# Nanobody variants against a Cytophagales response regulator receiver domain-containing protein

Target sequence: MKSSGLTCIVDDNPDFRILIHHFFTQSCPQHSILLFASGQALLDALPQMSPPPSLILLDRHMPGLDGHQTLELLKQHPIYKRIPVVMISAQASRKEIDGCYESGVNSFLSKNPDFTSLQEALSTVCRYWLDLNLIPSAL

Starting nanobody (VHH): QWQLVESGGGLVQAGGSLRLSCTASGFAISEAIMGWYRQTAGNEREWVAFIFRGGSTYYADSVKGRFTISRDNAKNTVYLQMNSLKPEDTAVYYCAALNVERIPFSWGQGTPVTVSS

Predicted structure:
Amino acid sequence: MKSSGLTCIVDDNPDFRILIHHFFTQSCPQHSILLFASGQALLDALPQMSPPPSLILLDRHMPGLDGHQTLELLKQHPIYKRIPVVMISAQASRKEIDGCYESGVNSFLSKNPDFTSLQEALSTVCRYWLDLNLIPSAL
Amino acid sequence: QWQLVESGGGLVQAGGSLRLSCTASGFAISEAIMGWYRQTAGNEREWVAFIFRGGSTYYADSVKGRFTISRDNAKNTVYLQMNSLKPEDTAVYYCAALNVERIPFSWGQGTPVTVSS
């Protein structure tokens, strides 16, 4: 496993962005990270990314364009629909989780307030999605 | 010259209390996520508590309800109030600072806490 992948982290809380970045970097220092404060900021930046990101970590509950709406826009796009999206949420009803899967989310995780558990989950996400997962070819 | 200096550790009987302090120099703690980790012999350091820049606090399940993290920005000091201590809380406690933009992950030298049964 030699290639570096780009992960985009989208979370409106600046401290969670810092914390998730820290945990991800500790688990997977070979992979690159970009941080976004909103779904709209991610969507605006995507056309300038070449190659596209290998993984998107997406917060579900954000003001304005929320995580589910962002997911829908990604999965309706002919190129970006292929990018794995892992949704992370502190609280989600079964109906919200089911709705995200109906919209094509690749995985849905709890944003566990026990940060030991969150760090372990993010290590698993990196190992599976960036180290083991075979990314689709670009269009 | 970023420095974190922990103090307040010691020997205490089960059920007792201790208050740990961590004084930072070279940066303002209001600019970082501040926290505490602990390490027992032969194990990796484990996360105990964080206080976010906005003041929100988070705790490991094993200490929730017994430990309280707080800070005094004017004294540039973070505290960990440890109540209802158990022998399982015996560890070296480390203060930590996280700020992706300015400071790599940092921690101090540690302060040992021993909880006797």

The site comprised a largely helical stretch of the target, from Asn13 to His22, and a patch from Pro113 to Thr116. At the start, binder Trp47, Phe50, Phe52 and Tyr58 gathered around target Phe115, binder Arg53 formed a salt bridge with target Asp15, and CDR3 lay against target Ile18, His21 and His22. Numbering is sequential along each chain and follows no antibody scheme.

None of these nanobodies was made or assayed; all structures and outcomes were computed. Each mutant was built on and compared with the baseline, the best design up to that point.

1. With Gly54Ser in place, the binder was predicted to outperform the starting design. This CDR2 position made a backbone hydrogen bond to target Asp15 with either residue, while binder Val100 lost its contact with target Ile18. The contacts did not explain the gain, although serine may have steadied the loop, being less flexible than glycine. The mutation was carried forward.

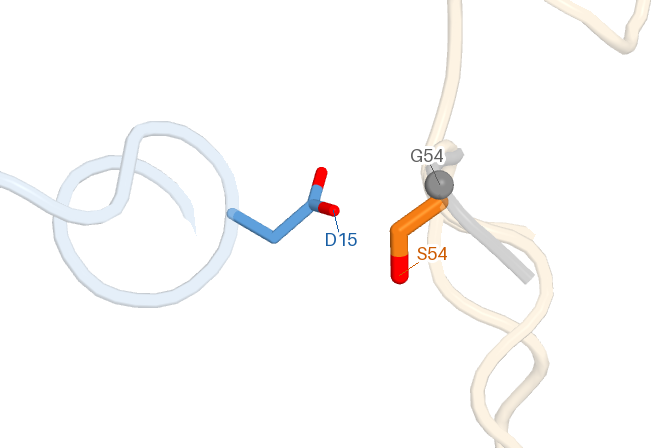
Gly54Ser beside target Asp15, with the old residue in gray, the new side chain in orange and the target in blue. The close-ups each come from a single predicted structure, whose polar contacts are dashed; only those that persist from model to model count as bonds in the text.

2. Carrying Phe105Ile, the binder formed a modelled interaction stronger than the baseline's. In CDR3, the phenylalanine had rested against target His22, whereas isoleucine met target Gln26. Binder Asn99 gained a backbone hydrogen bond to His22, and binder Ile33 and Arg53 reached target Leu19 and Ile18, respectively, although binder Val100 left target His21. The smaller side chain may have let the loops settle against the helix. This mutant became the baseline.

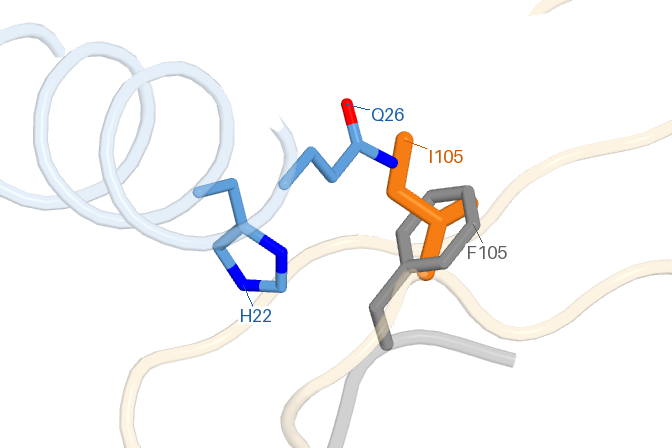
Phe105Ile with target His22 and Gln26.

3. Leu98Gln made predicted binding much weaker. The CDR3 leucine had lain against target His22, and with glutamine the binder could not be placed reliably. A polar amide probably suited this spot poorly, since burying it costs hydrogen bonds to water. Leu98 was retained.

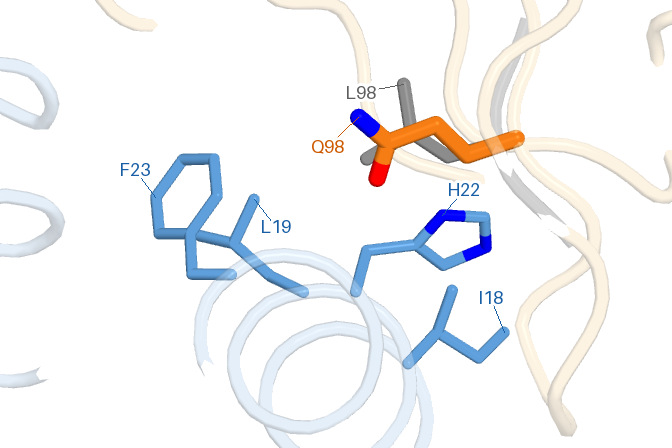
Leu98Gln overlaid on the baseline pose, with target Ile18, Leu19, His22 and Phe23.

4. Computed binding under Phe52Lys was severely impaired. The CDR2 ring had contacted target Asp15, Phe16, Leu19 and Phe115, spanning both parts of the site, and the mutant had no dependable binding arrangement. Although Asp15 offered an opposite charge, lysine was presumably a poor substitute among the hydrophobic residues. The mutation was dropped.

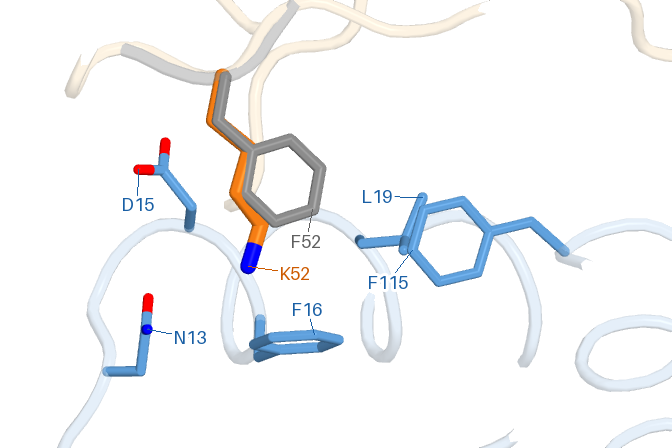
Phe52Lys overlaid on the baseline pose, with target Asn13, Asp15, Phe16, Leu19 and Phe115.

5. With Ser54Asp/Ile103Val/Pro104Glu in place, the binder was predicted to outperform the baseline. Binder Asp54 gave up the backbone hydrogen bond to target Asp15 and only grazed that residue and Asn13. In CDR3, Val103 kept isoleucine's contacts with target His21 and His22, lost target Thr25 and added a backbone hydrogen bond to His22. Binder position 104 stayed at the fringe of His22.
Elsewhere, binder Tyr58 reached target Phe16, and binder Asp61 gained contact and a backbone hydrogen bond with target Asp114. Binder Ile33 and Arg53 withdrew from target Ile18, and Ile33 from target Leu19 too. The new bonds may have outweighed the losses, but no single mutation could be credited. All three were carried forward.

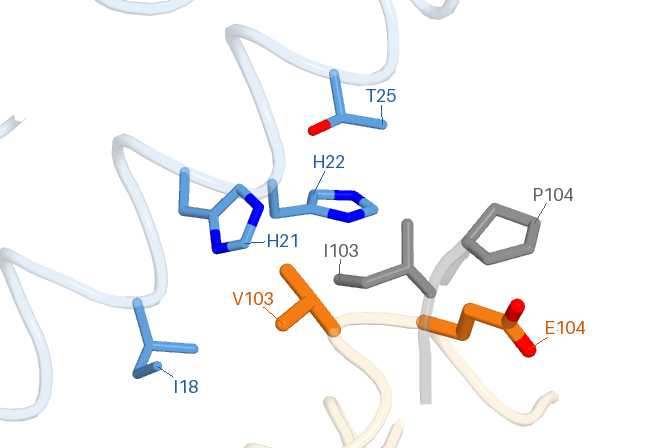
Ile103Val/Pro104Glu with target Ile18, His21, His22 and Thr25.

6. Carrying Ile33Val, the binder formed a weaker predicted interaction than the baseline. The shorter CDR1 side chain still touched target Asp15, but the backbone hydrogen bonds from binder Asp61 to target Asp114 and binder Val103 to target His22 disappeared. New contacts, including a hydrogen bond from binder Tyr37 to His22, apparently did not compensate. Ile33 was kept.

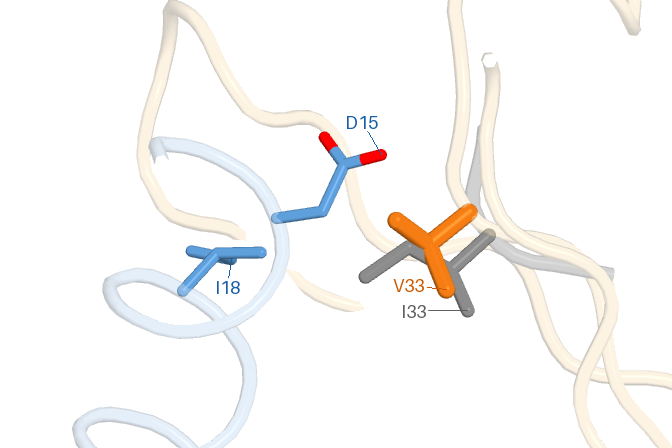
Ile33Val with target Asp15 and Ile18.

7. Phe52Leu made modelled binding much weaker. Leucine kept the contact with target Asp15 but lost target Phe16, Leu19 and Phe115. Binder Tyr58 also left Phe16, and binder Asp61 lost its hold on target Asp114. Hydrophobicity alone seemed insufficient without the breadth of the ring, and the baseline stood.

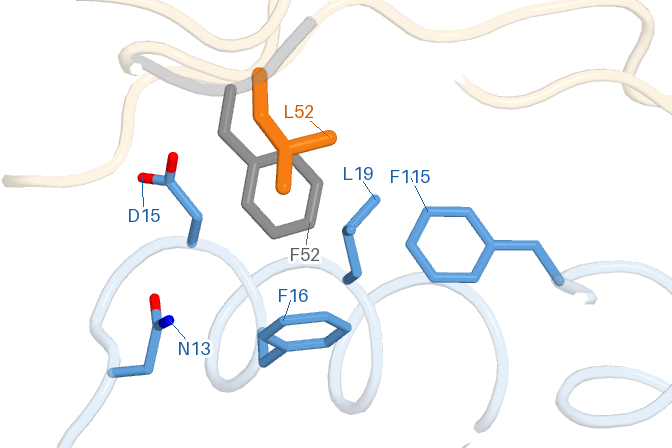
Phe52Leu with target Asn13, Asp15, Phe16, Leu19 and Phe115.

8. Predicted binding under Tyr58Val/Tyr59Lys/Leu98Tyr was greatly impaired. In the baseline, binder Tyr58 lay against target Phe16 and Phe115, its CDR2 neighbor Tyr59 skimmed target Pro113 and Asp114, and binder Leu98 nestled among target Ile18, Leu19 and His22. No credible complex emerged for the mutant. Lost aromatic packing or crowding at position 98 could have contributed, but the effects were inseparable, and the set was discarded.

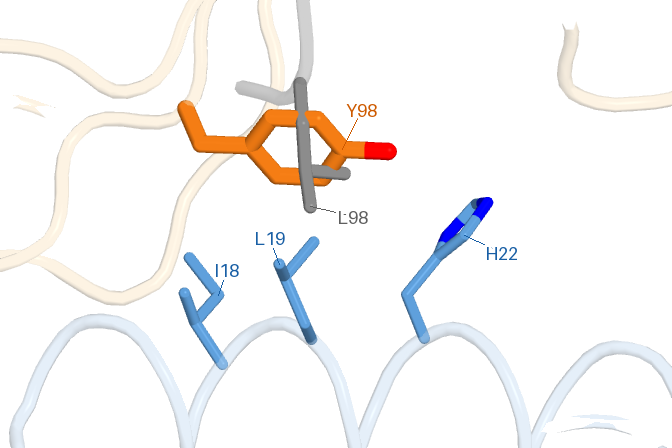
Leu98Tyr with target Ile18, Leu19 and His22.

9. With Tyr58Met in place, the binder was predicted to fall far short of the baseline. Its position on the target became uncertain, so no new contacts could be assigned. Flexible methionine probably could not replace the flat surface that tyrosine had presented to target Phe16 and Phe115. Tyr58 stayed.

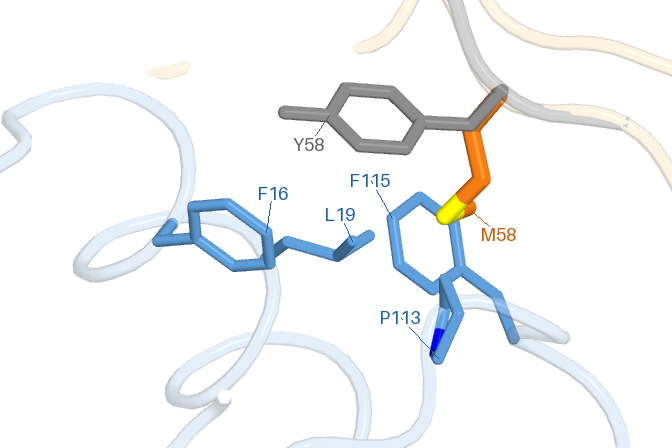
Tyr58Met overlaid on the baseline pose, with target Phe16, Leu19, Pro113 and Phe115.

10. Carrying Leu98Thr, the binder formed a far weaker computed interaction than the baseline. The nanobody shifted, with Thr98 meeting target Phe115 in place of Ile18, Leu19 and His22. Binder Trp47 lost Phe115 and picked up target Asn112 and Pro113, while binder Phe50 lost Leu19 and Phe115. This suggested that leucine anchored CDR3 on the helix in a way that small, polar threonine could not. The mutation was not kept.

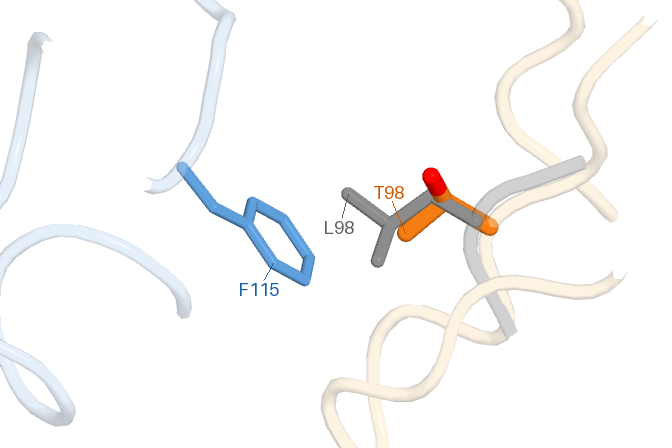
Leu98Thr with target Phe115, the baseline binder overlaid on the mutant's pose.

11. Tyr58Leu made predicted binding much weaker. Without the tyrosine that had met target Phe16 and Phe115, the binder again lacked a well-defined placement. Together with the methionine result, this pointed to a need for a ring beside the target's rings, although the role of the hydroxyl was not isolated. The baseline was unchanged.

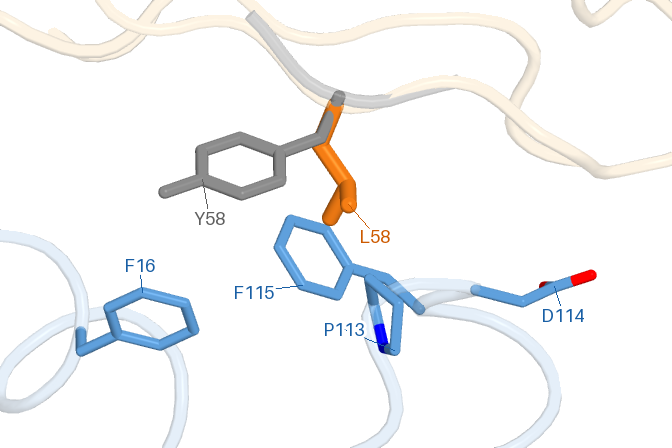
Tyr58Leu overlaid on the baseline pose, with target Phe16, Pro113, Asp114 and Phe115.

12. Modelled binding under Val100Gly was impaired. The CDR3 valine had leaned on target Ile18, which glycine scarcely reached. Binder Ile33 picked up Ile18, but binder Asp61 and Val103 lost packing against target Asp114 and His22, respectively. Less hydrophobic cover and a looser loop were both plausible causes. Val100 was retained.

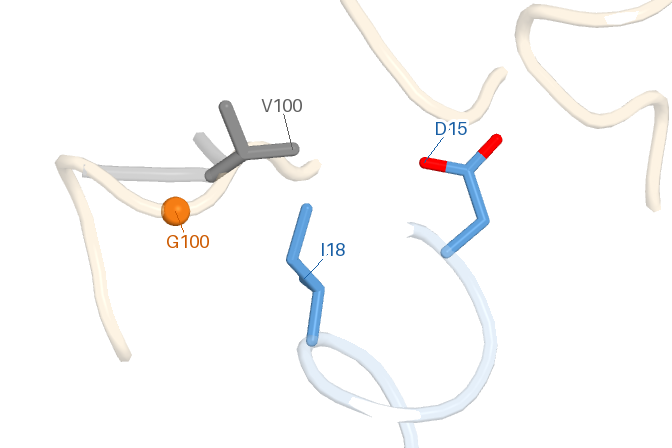
Val100Gly with target Asp15 and Ile18.

13. With Phe52Met/Arg53Tyr/Tyr58Glu in place, the binder was expected to underperform the baseline by a wide margin. No trustworthy arrangement was found. The mutations removed rings that had contacted target Phe16 and Phe115, along with the positive charge paired with target Asp15. The cost of losing that salt bridge could not be separated from the rest, and none of the mutations was kept.

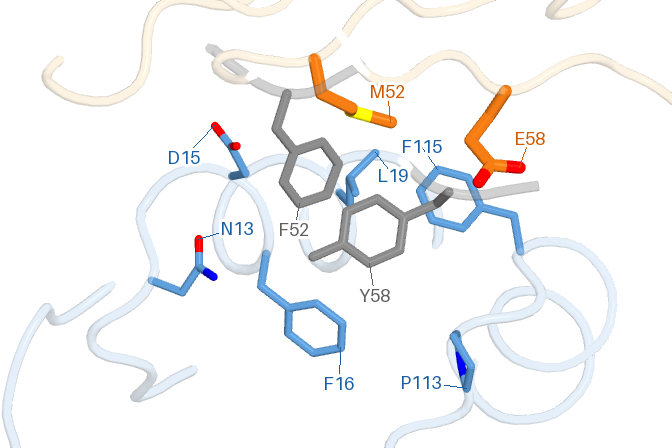
Phe52Met/Tyr58Glu with target Asn13, Asp15, Phe16, Leu19, Pro113 and Phe115.

14. Carrying Phe52Met alone, the binder formed a much weaker predicted interaction than the baseline. Methionine held target Leu19 but lost target Asp15, Phe16 and Phe115. Binder Arg53 lost its backbone hydrogen bond to Asp15, and binder Tyr58 left Phe16, while binder Tyr37 engaged target His22. Like leucine, methionine seemed to fill only part of the ring's space. Phe52 stayed.

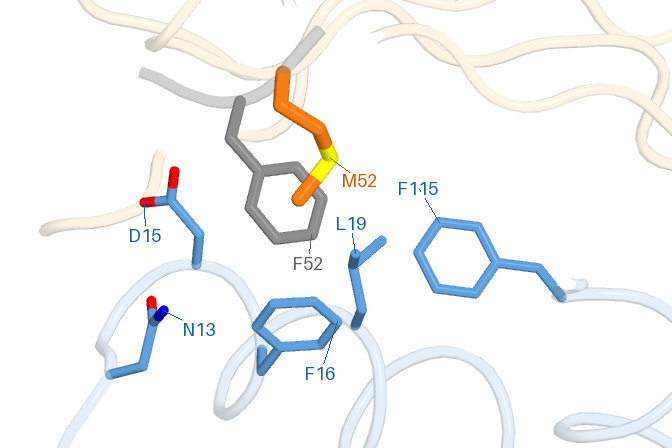
Phe52Met with target Asn13, Asp15, Phe16, Leu19 and Phe115.

15. Phe52Leu/Glu101Asp/Ile105Asp made computed binding far weaker. Binder Leu52 lost the ring's hydrophobic partners and merely brushed target Asp15. In CDR3, position 101 had no lasting target contact before or after, and Asp105 hydrogen-bonded to target His22, where Ile105 had rested in this baseline. Phe52Leu had been very costly alone and could account for the result, leaving the other mutations' effects unclear. The set was dropped.

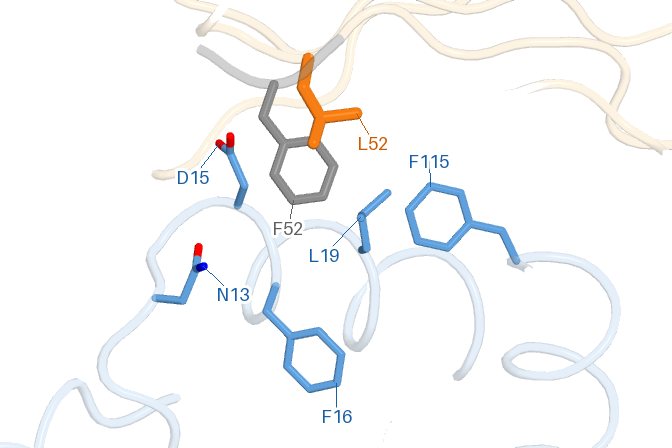
Phe52Leu in the triple mutant, with target Asn13, Asp15, Phe16, Leu19 and Phe115.

16. Predicted binding under Tyr58Leu/Leu98Met/Val103Leu was severely impaired. The replaced residues had contacted target Phe16 and Phe115 (Tyr58), Ile18, Leu19 and His22 (Leu98), and His21 and His22 (Val103). The mutant could not be positioned with any certainty. Since Tyr58Leu alone had done the same, the CDR3 mutations could not be judged, and the baseline stood.

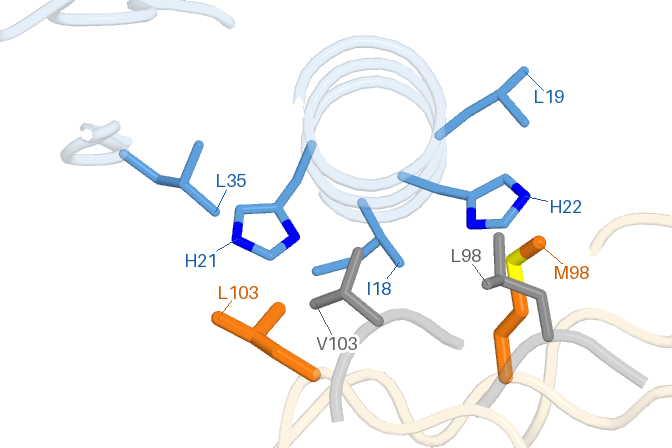
Leu98Met/Val103Leu with target Ile18, Leu19, His21, His22 and Leu35.

The best design overall was mutant 5, which differed from the start by Gly54Asp/Ile103Val/Pro104Glu/Phe105Ile. It was predicted to bind far better than the starting nanobody, and its interface was modelled with confidence.

Final sequence: QWQLVESGGGLVQAGGSLRLSCTASGFAISEAIMGWYRQTAGNEREWVAFIFRDGSTYYADSVKGRFTISRDNAKNTVYLQMNSLKPEDTAVYYCAALNVERVEISWGQGTPVTVSS

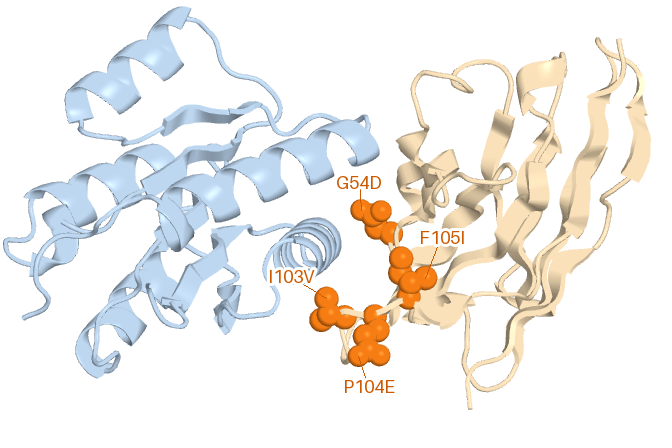
The final complex, with the target in pale blue, the binder in pale orange and side chains that differ from the start as orange spheres.

The predictions favored aromatic side chains at binder positions 52 and 58, facing target Phe16 and Phe115, and leucine at binder position 98, against target Ile18, Leu19 and His22. Binder Ile33 and Val100 gave lesser support. Binder Trp47, Phe50 and the Arg53 salt bridge were also part of the final interface but were never varied alone. There was room to adjust binder position 54 and the end of CDR3, where isoleucine was preferred to phenylalanine at 105 and Val103/Glu104 was favored in combination with Asp54. The changes to avoid were shortening Ile33 or Val100, putting a polar residue at 98, and replacing the rings at 52 or 58, even with hydrophobic leucine or methionine.